# Shaping a nanobody against osmotically inducible protein C

The starting design is a 124-residue nanobody that sits against the β-strands and a neighbouring helix of osmotically inducible protein C from Listeriaceae. All structures and rankings here are computed, and none has been tested by experiment.

Target: MELVKNGKVLELVHPNGNWTLIKEEGFSPVQITVAAVAACSGYVYQTLLEKKRIELNDITIHTDYEQDQESAVHVLTKINVTFTVDLVDKSNQAKAEKAVHLVKDACPVAKSLDPSIEINEIVVFK

Starting nanobody: QVQLQESGGGLVQAGGSLRLSCATSTHTSSIKFMAWFRQAPGKEREFVAVLLFPSSLTDYANSVKNRFTISRDNAKNTVYLQMNSLKPEDTAVYYCAASSRAVTIGEPESYDNWGQGTQVTVSS

Structure prediction before any mutation:
Amino acid sequence: MELVKNGKVLELVHPNGNWTLIKEEGFSPVQITVAAVAACSGYVYQTLLEKKRIELNDITIHTDYEQDQESAVHVLTKINVTFTVDLVDKSNQAKAEKAVHLVKDACPVAKSLDPSIEINEIVVFK
Amino acid sequence: QVQLQESGGGLVQAGGSLRLSCATSTHTSSIKFMAWFRQAPGKEREFVAVLLFPSSLTDYANSVKNRFTISRDNAKNTVYLQMNSLKPEDTAVYYCAASSRAVTIGEPESYDNWGQGTQVTVSS
Repeated sequence: MELVKNGKVLELVHPNGNWTLIKEEGFSPVQITVAAVAACSGYVYQTLLEKKRIELNDITIHTDYEQDQESAVHVLTKINVTFTVDLVDKSNQAKAEKAVHLVKDACPVAKSLDPSIEINEIVVFK
Repeated sequence: QVQLQESGGGLVQAGGSLRLSCATSTHTSSIKFMAWFRQAPGKEREFVAVLLFPSSLTDYANSVKNRFTISRDNAKNTVYLQMNSLKPEDTAVYYCAASSRAVTIGEPESYDNWGQGTQVTVSS
């Protein structure tokens, strides 16, 4: 995996198109870290639902985050991951909600971060 | 159960603005969803807006998108609905609703706590 400089911007090299790692034109390094947690959490949640034989019509993931404004480097303090889920069978809603609580312990990206970072996984249904 | 109290309703001319408030009890840290619904005479309650906790995620009915804003004052345990560019079609009783469990957005039966409602009347 390679990052290259293009002008004053770093890009993550990919055959299908480089990723611009700056907020104005792509995502910042902090935002990529948050996106990695959200994506890992999303894959874990979908796997948990599949194992419970809960079918989805659709899943959308919203994520937001907070940084410590008092520290010199503004470390991450909070990451929220919200799954908006459209279930094929709405009778599975209680099971799907219960399953979301298992995501944190099964997500290797989330588990690899500093444990002082508060990570919240929330589900809402359509 | 959590107690919800709406305020801020009233009579306003079309194109005007109102801000509704929904006060919650100070011991309701378990609330995950706060929403506004409205009910016009002879109609069913319809979804207006929802705010999720602890995230900043919001969602709106298409009929109010870009005119209404749901927000929270974290210090006051109060949720607001800022209503701009009001139309006669917005005339209804507005209800605040809450849930500690996952909801289906737009379905009133998903919410387990309700306020008494506040009347909003928009004159042409």

Numbering runs sequentially along each chain, without an antibody scheme.

The nanobody's CDR2 lies across the target's strands, with S56 hydrogen-bonded to target D64 and L57 resting on target H62 and T82. In CDR3, A102 and T104 bond to E97 and Q93 on the target's helix, while V103 and I105 pair backbone to backbone with target F125. The nanobody's F33, L52 and I105 gather around target V124.

Every mutation is in the nanobody, and each trial is compared with the working design, the best one so far.

## L57P

What does L57P do in CDR2? The variant ranks lower and is set aside. Leucine lies against target H62 and T82, but with proline no reliable pose emerges. Proline's short reach and rigid backbone probably suit this flat surface poorly.

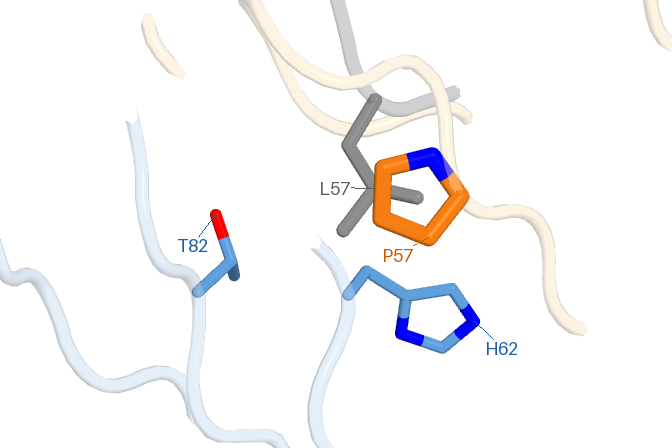
L57P near target H62 and T82, with the old side chain gray, the new one orange and target residues blue. Dashes in these pictures mark polar contacts in a single prediction; the description keeps to bonds found in a majority of the models.

## F33V and T104I

How do F33V and T104I fare together? The ranking holds about level, so the starting design stays. Valine loses phenylalanine's contact with target V124. Isoleucine still touches target Q93, F125 and K126 but cannot hydrogen-bond to Q93. In CDR2, S56 loses its bonds to target D64 while S55 gains one to T82. The contacts do not explain why these losses cost so little.

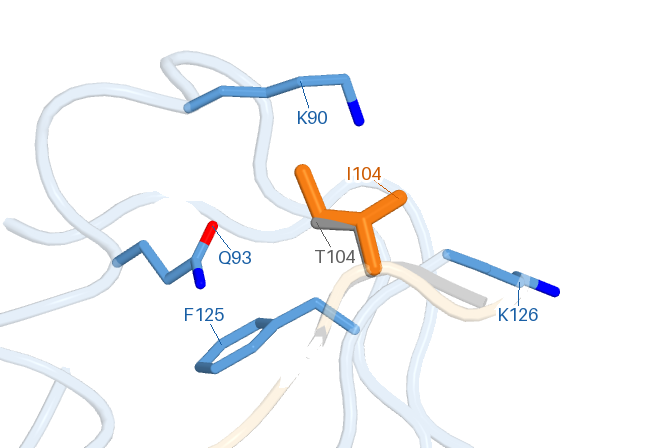
T104I beside target K90, Q93, F125 and K126.

## S56T and L57W

What follows from S56T with L57W? The pair ranks far higher and enters the working design. Threonine keeps serine's bonds to target D64, fits against that residue and adds a bond to H62. Tryptophan covers target H62 and T82 as leucine does, but also reaches V124, bonds to T84 and makes a backbone bond to H62.

A broad ring with a hydrogen-bond donor plausibly suits this partly polar surface, though the two mutations share the credit.

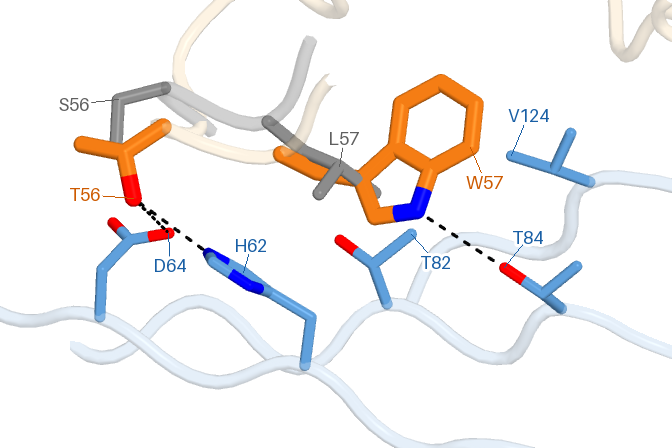
S56T and L57W among target H62, D64, T82, T84 and V124.

## P54K

What happens with P54K? This design ranks higher, and the lysine is carried forward. Proline only grazes target K78, N80, N120 and I122, whereas K54 makes a backbone hydrogen bond to N80. Removing proline frees a backbone NH and loosens the loop, which may matter more here than the new charge.

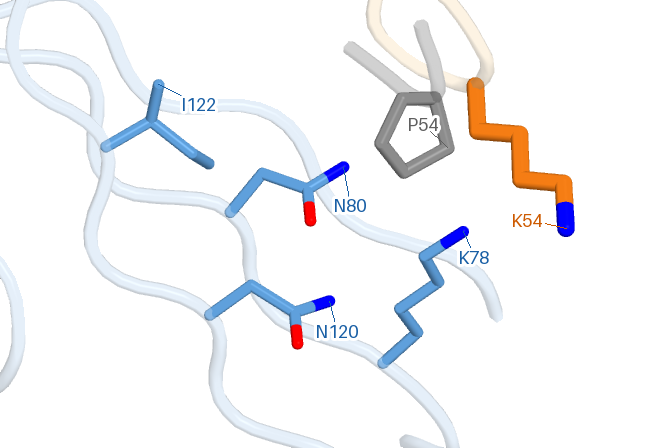
P54K near target K78, N80, N120 and I122.

## K54S, T56R, T104Q and I105L

Where do K54S, T56R, T104Q and I105L leave the design? It ranks lower, and none is kept. Serine adds a backbone bond to target K78, and leucine preserves isoleucine's contacts. Arginine, however, loses threonine's side-chain bonds to target H62 and D64, and glutamine trades the bond to target Q93 for one to the K126 backbone. Short hydroxyl side chains may fit these sites better, but no mutation is isolated.

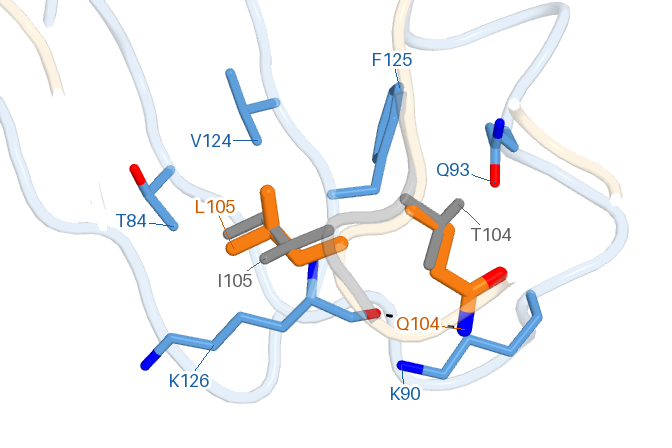
T104Q and I105L near target Q93, V124, F125 and K126.

## L52T, F53V, S55G and S100N

What comes of L52T, F53V, S55G and S100N? The combination ranks higher and becomes the working design. T52 keeps leucine's contact with target I122 but lets go of T82, and glycine gives up serine's bond to target D64. Positions 53 and 100 make no lasting contact before or after.

Nearby, the nanobody's K54 exchanges its backbone bond to target N80 for a salt bridge with E118 and a bond to N120, and F33 reaches target I122. Smaller side chains may let CDR2 settle differently, though no one mutation can be credited.

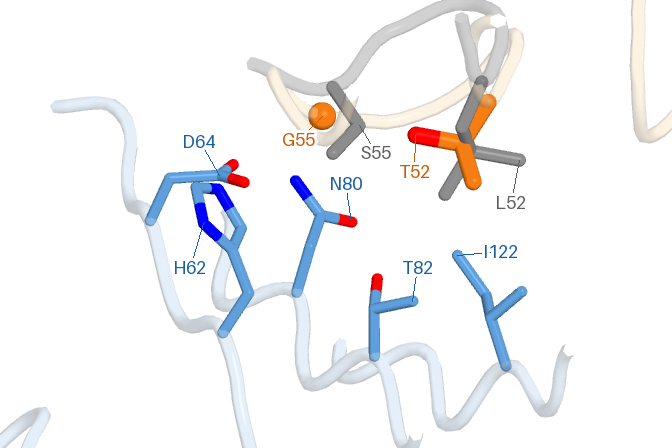
L52T and S55G near target D64, N80, T82 and I122.

## K54F, W57L, N100S and I105R

How does the design respond to K54F, W57L, N100S and I105R? It ranks far lower, with no dependable pose, and the set is dropped. Phenylalanine cannot replace lysine's salt bridge with target E118, leucine cannot bond to target T84, and arginine brings charge to the hydrophobic contact with target V124. Any of these could contribute.

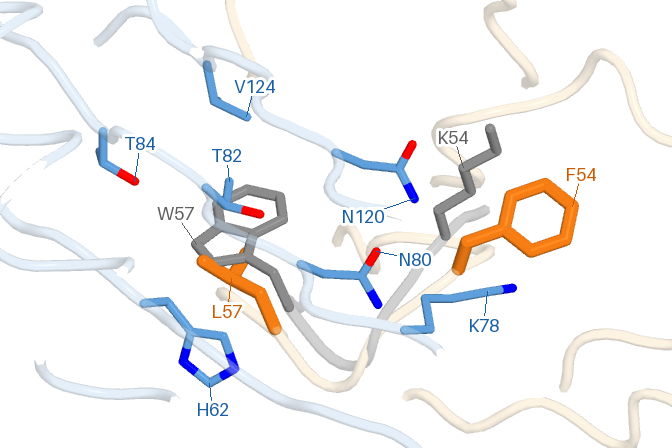
K54F and W57L near target H62, N80, T82, T84, N120 and V124.

## G55H

What does G55H change? On its own it ranks lower, so glycine stays. Glycine only brushes target D64 and N80, while histidine touches N80, N120 and I122 and bonds to T82. But the neighbouring K54 loses its hold on target E118 and N120, returning to its backbone bond with N80. The new contacts seem not to repay that loss.

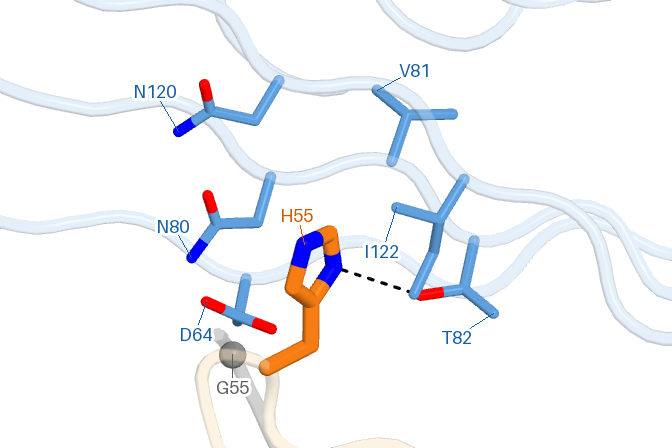
G55H among target D64, N80, T82, N120 and I122.

## T52P, T56V, A102R and T104V

What is the effect of T52P, T56V, A102R and T104V? The variant ranks far lower and is discarded, its placement uncertain. The valines copy threonine's shape without the hydroxyls that bond to target H62, D64 and Q93. Proline constrains CDR2 beside target I122, and arginine adds bulk where alanine nestles against the helix. Their effects cannot be separated.

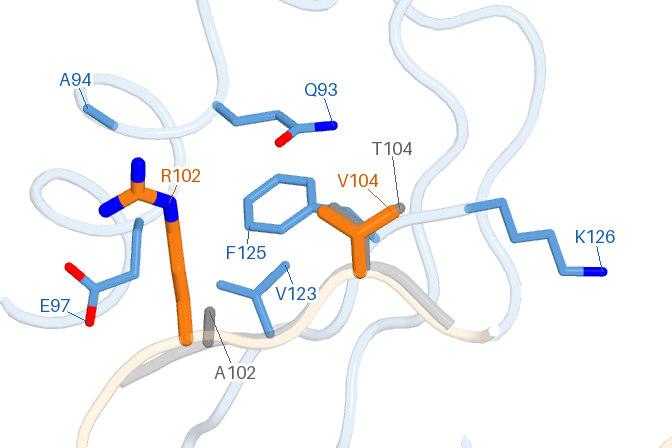
A102R and T104V near target Q93, E97, V123, F125 and K126.

## G55N

And G55N by itself? It ranks far lower, and glycine remains. Asparagine touches target N80 and bonds to T82, and the nanobody's K32 gains a salt bridge with target E97. Meanwhile K54 loses target N120, and W57 loses its bond to target T84. As with histidine, filling this position appears to unsettle its neighbours, although size cannot explain why the smaller asparagine costs more.

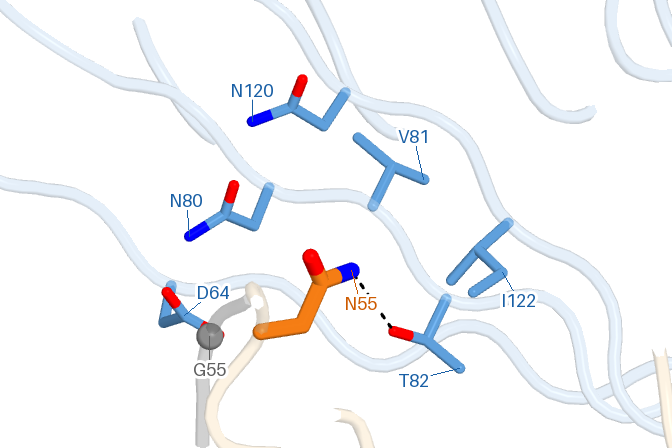
G55N among target D64, N80, T82, N120 and I122.

## T104I and I105T

How do T104I and I105T work as a pair? They rank far lower and are left behind. I104 loses the bond to target Q93 and the contact with K126. T105 scarcely meets target V124 and F125, and isoleucine's backbone bond to F125 is gone. Since T104I appears earlier in a trial that ranks level, I105T is the likelier cause, though the backgrounds differ.

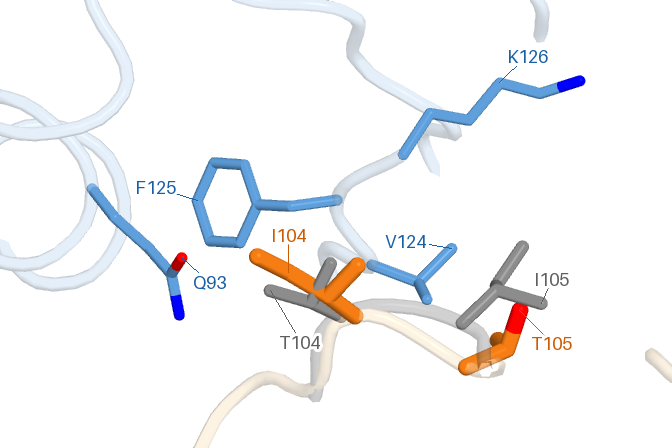
T104I and I105T beside target Q93, V124, F125 and K126.

## T56L and A102R

What do T56L and A102R bring? The result ranks far lower, leaving the working design unchanged. Leucine keeps the backbone bond to target D64 but lacks threonine's side-chain bonds to H62 and D64. Arginine lies along target Q93, A94, E97 and F125 without forming a salt bridge, and loses alanine's backbone bond to E97 and contact with V123. A nearby opposite charge does not guarantee a pairing.

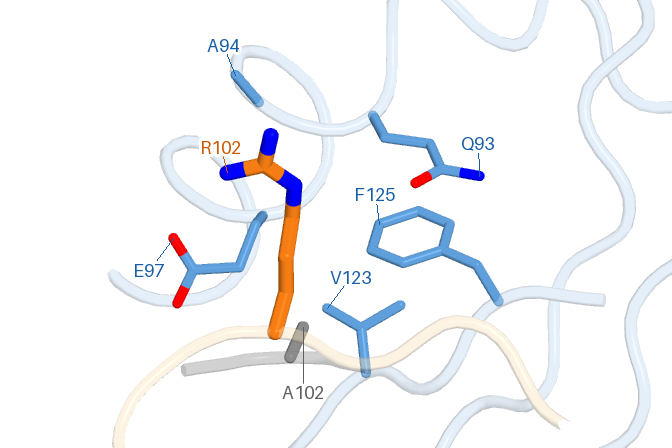
A102R beside target Q93, A94, E97, V123 and F125.

## K32S, T56N, A102N and T104F

Where do K32S, T56N, A102N and T104F place the design? It ranks far lower, and none is retained. Serine gives up only a faint touch on target H101. N56 loses the side-chain bond to target D64, N102 shifts its backbone bond from target E97 to Q93, and F104 reaches target K90 but cannot bond to Q93. The nanobody's K54 also loses its bonds to target E118 and N120. A new salt bridge from nanobody D59 to target K126 apparently cannot compensate.

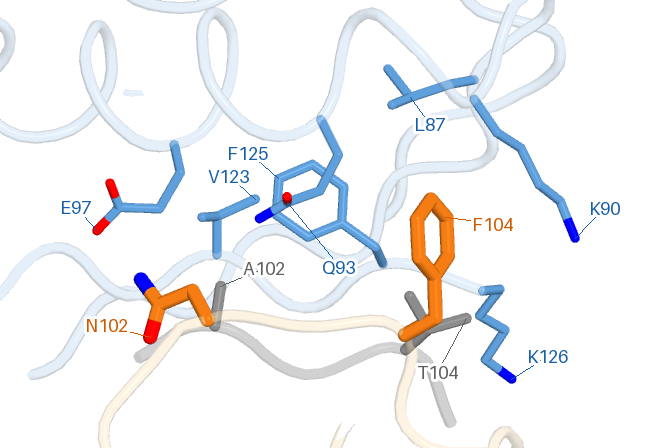
A102N and T104F near target K90, Q93, E97, V123 and F125.

## K54E, W57L, R101W and T104F

What happens under K54E, W57L, R101W and T104F? This set ranks far lower, yields no trustworthy pose and is dropped. The nanobody's K54 and R101 form salt bridges with target E118 and E97, which neither replacement can make, and E54 may even repel E118. The side chains that bond to target T84 and Q93 go too, so the cause may be shared.

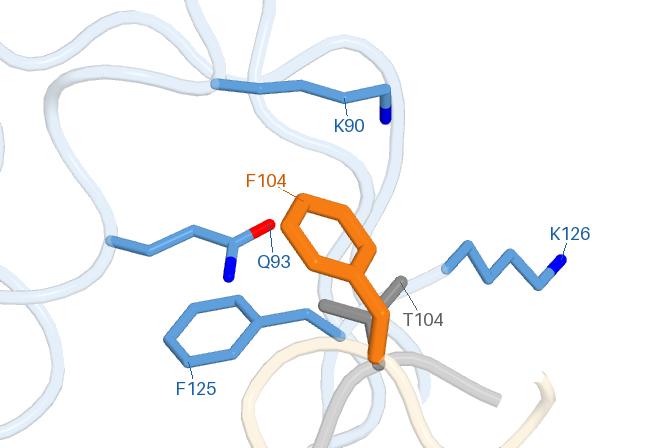
T104F near target K90, Q93, F125 and K126, with the variant laid onto the working design's pose.

## K32T, G55T, T56L and T104P

How do K32T, G55T, T56L and T104P turn out? The variant ranks far lower and is not kept. With no settled pose, explanations are tentative. Threonine may crowd position 55, leucine removes the hydroxyl serving target H62 and D64, and proline could distort the stretch of CDR3 that pairs with target F125.

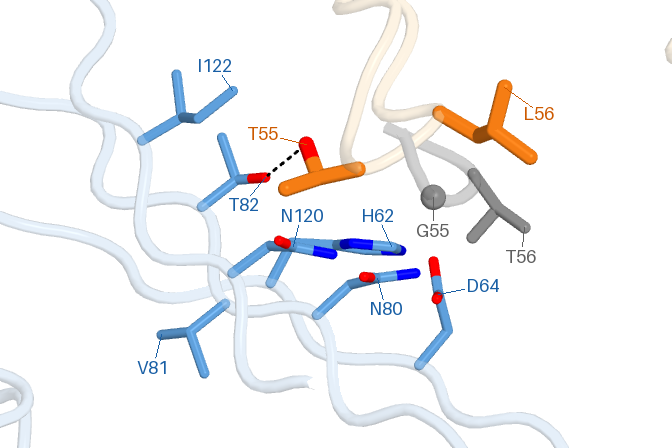
G55T and T56L near target H62, D64, N80, T82 and N120.

## G55L, R101Q, A102Y and V103Y

What results from G55L, R101Q, A102Y and V103Y? Together they rank far lower, without a credible pose, and the working design stands. Glutamine removes the charge that pairs with target E97. Leucine adds bulk to CDR2, and the tyrosines may obstruct the close backbone approach to target E97 and F125.

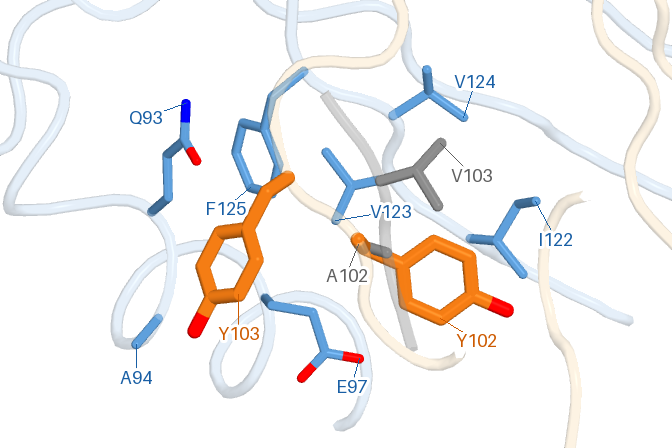
A102Y and V103Y near target Q93, E97, V123, V124 and F125.

## F33W, T52V, G55I and I105E

What do F33W, T52V, G55I and I105E do together? They rank far lower and are set aside, with the pose unresolved. Tryptophan enlarges the side chain against target I122 and V124, valine removes a hydroxyl near I122, and isoleucine fills glycine's space. Glutamate puts charge beside hydrophobic target V124, a plausible but unisolated cause.

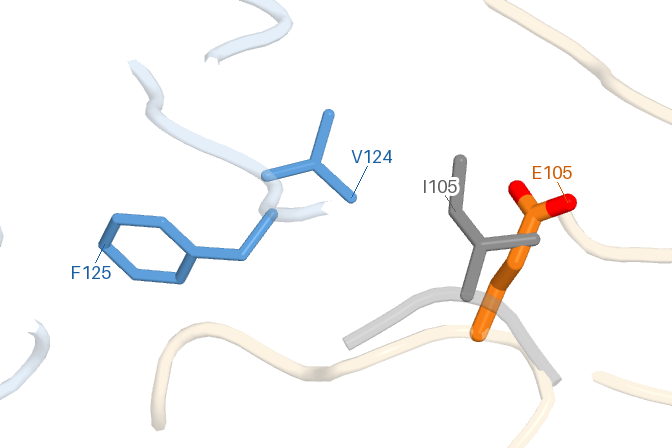
I105E beside target V124 and F125, with the variant laid onto the working design's pose.

## What the target wants

The best design comes from trial 6 and carries L52T, F53V, P54K, S55G, S56T, L57W and S100N. It ranks far higher than the start, with a confidently predicted interface.

Final nanobody: QVQLQESGGGLVQAGGSLRLSCATSTHTSSIKFMAWFRQAPGKEREFVAVLTVKGTWTDYANSVKNRFTISRDNAKNTVYLQMNSLKPEDTAVYYCAASNRAVTIGEPESYDNWGQGTQVTVSS

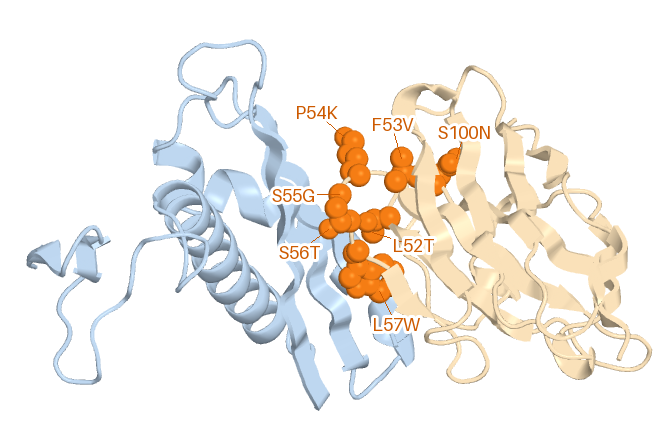
The final complex, with the target pale blue, the nanobody pale orange and the side chains that differ from the start as orange spheres.

In CDR2, the predictions favor a short hydroxyl side chain at 56 for target H62 and D64, and tryptophan at 57 to span target H62, T82, T84 and V124. They favor lysine at 54, reaching target E118 and N120, with glycine beside it at 55.

In CDR3, they favor a positive charge at 101 for target E97, a small residue at 102, threonine at 104 for target Q93, and a backbone at 103 and 105 that pairs with target F125. Hydrophobic side chains at 33 and 105 cover target I122 and V124. Most of these preferences are inferred from grouped mutations, so they are less certain than those at 54 and 55.

The predictions argue against proline at 54 or 57, bulk at 55 or 102, losing the hydroxyl at 56, and polar or charged residues at 105. Above all, they disfavor new contacts that come at the expense of a neighbour's hydrogen bonds and salt bridges.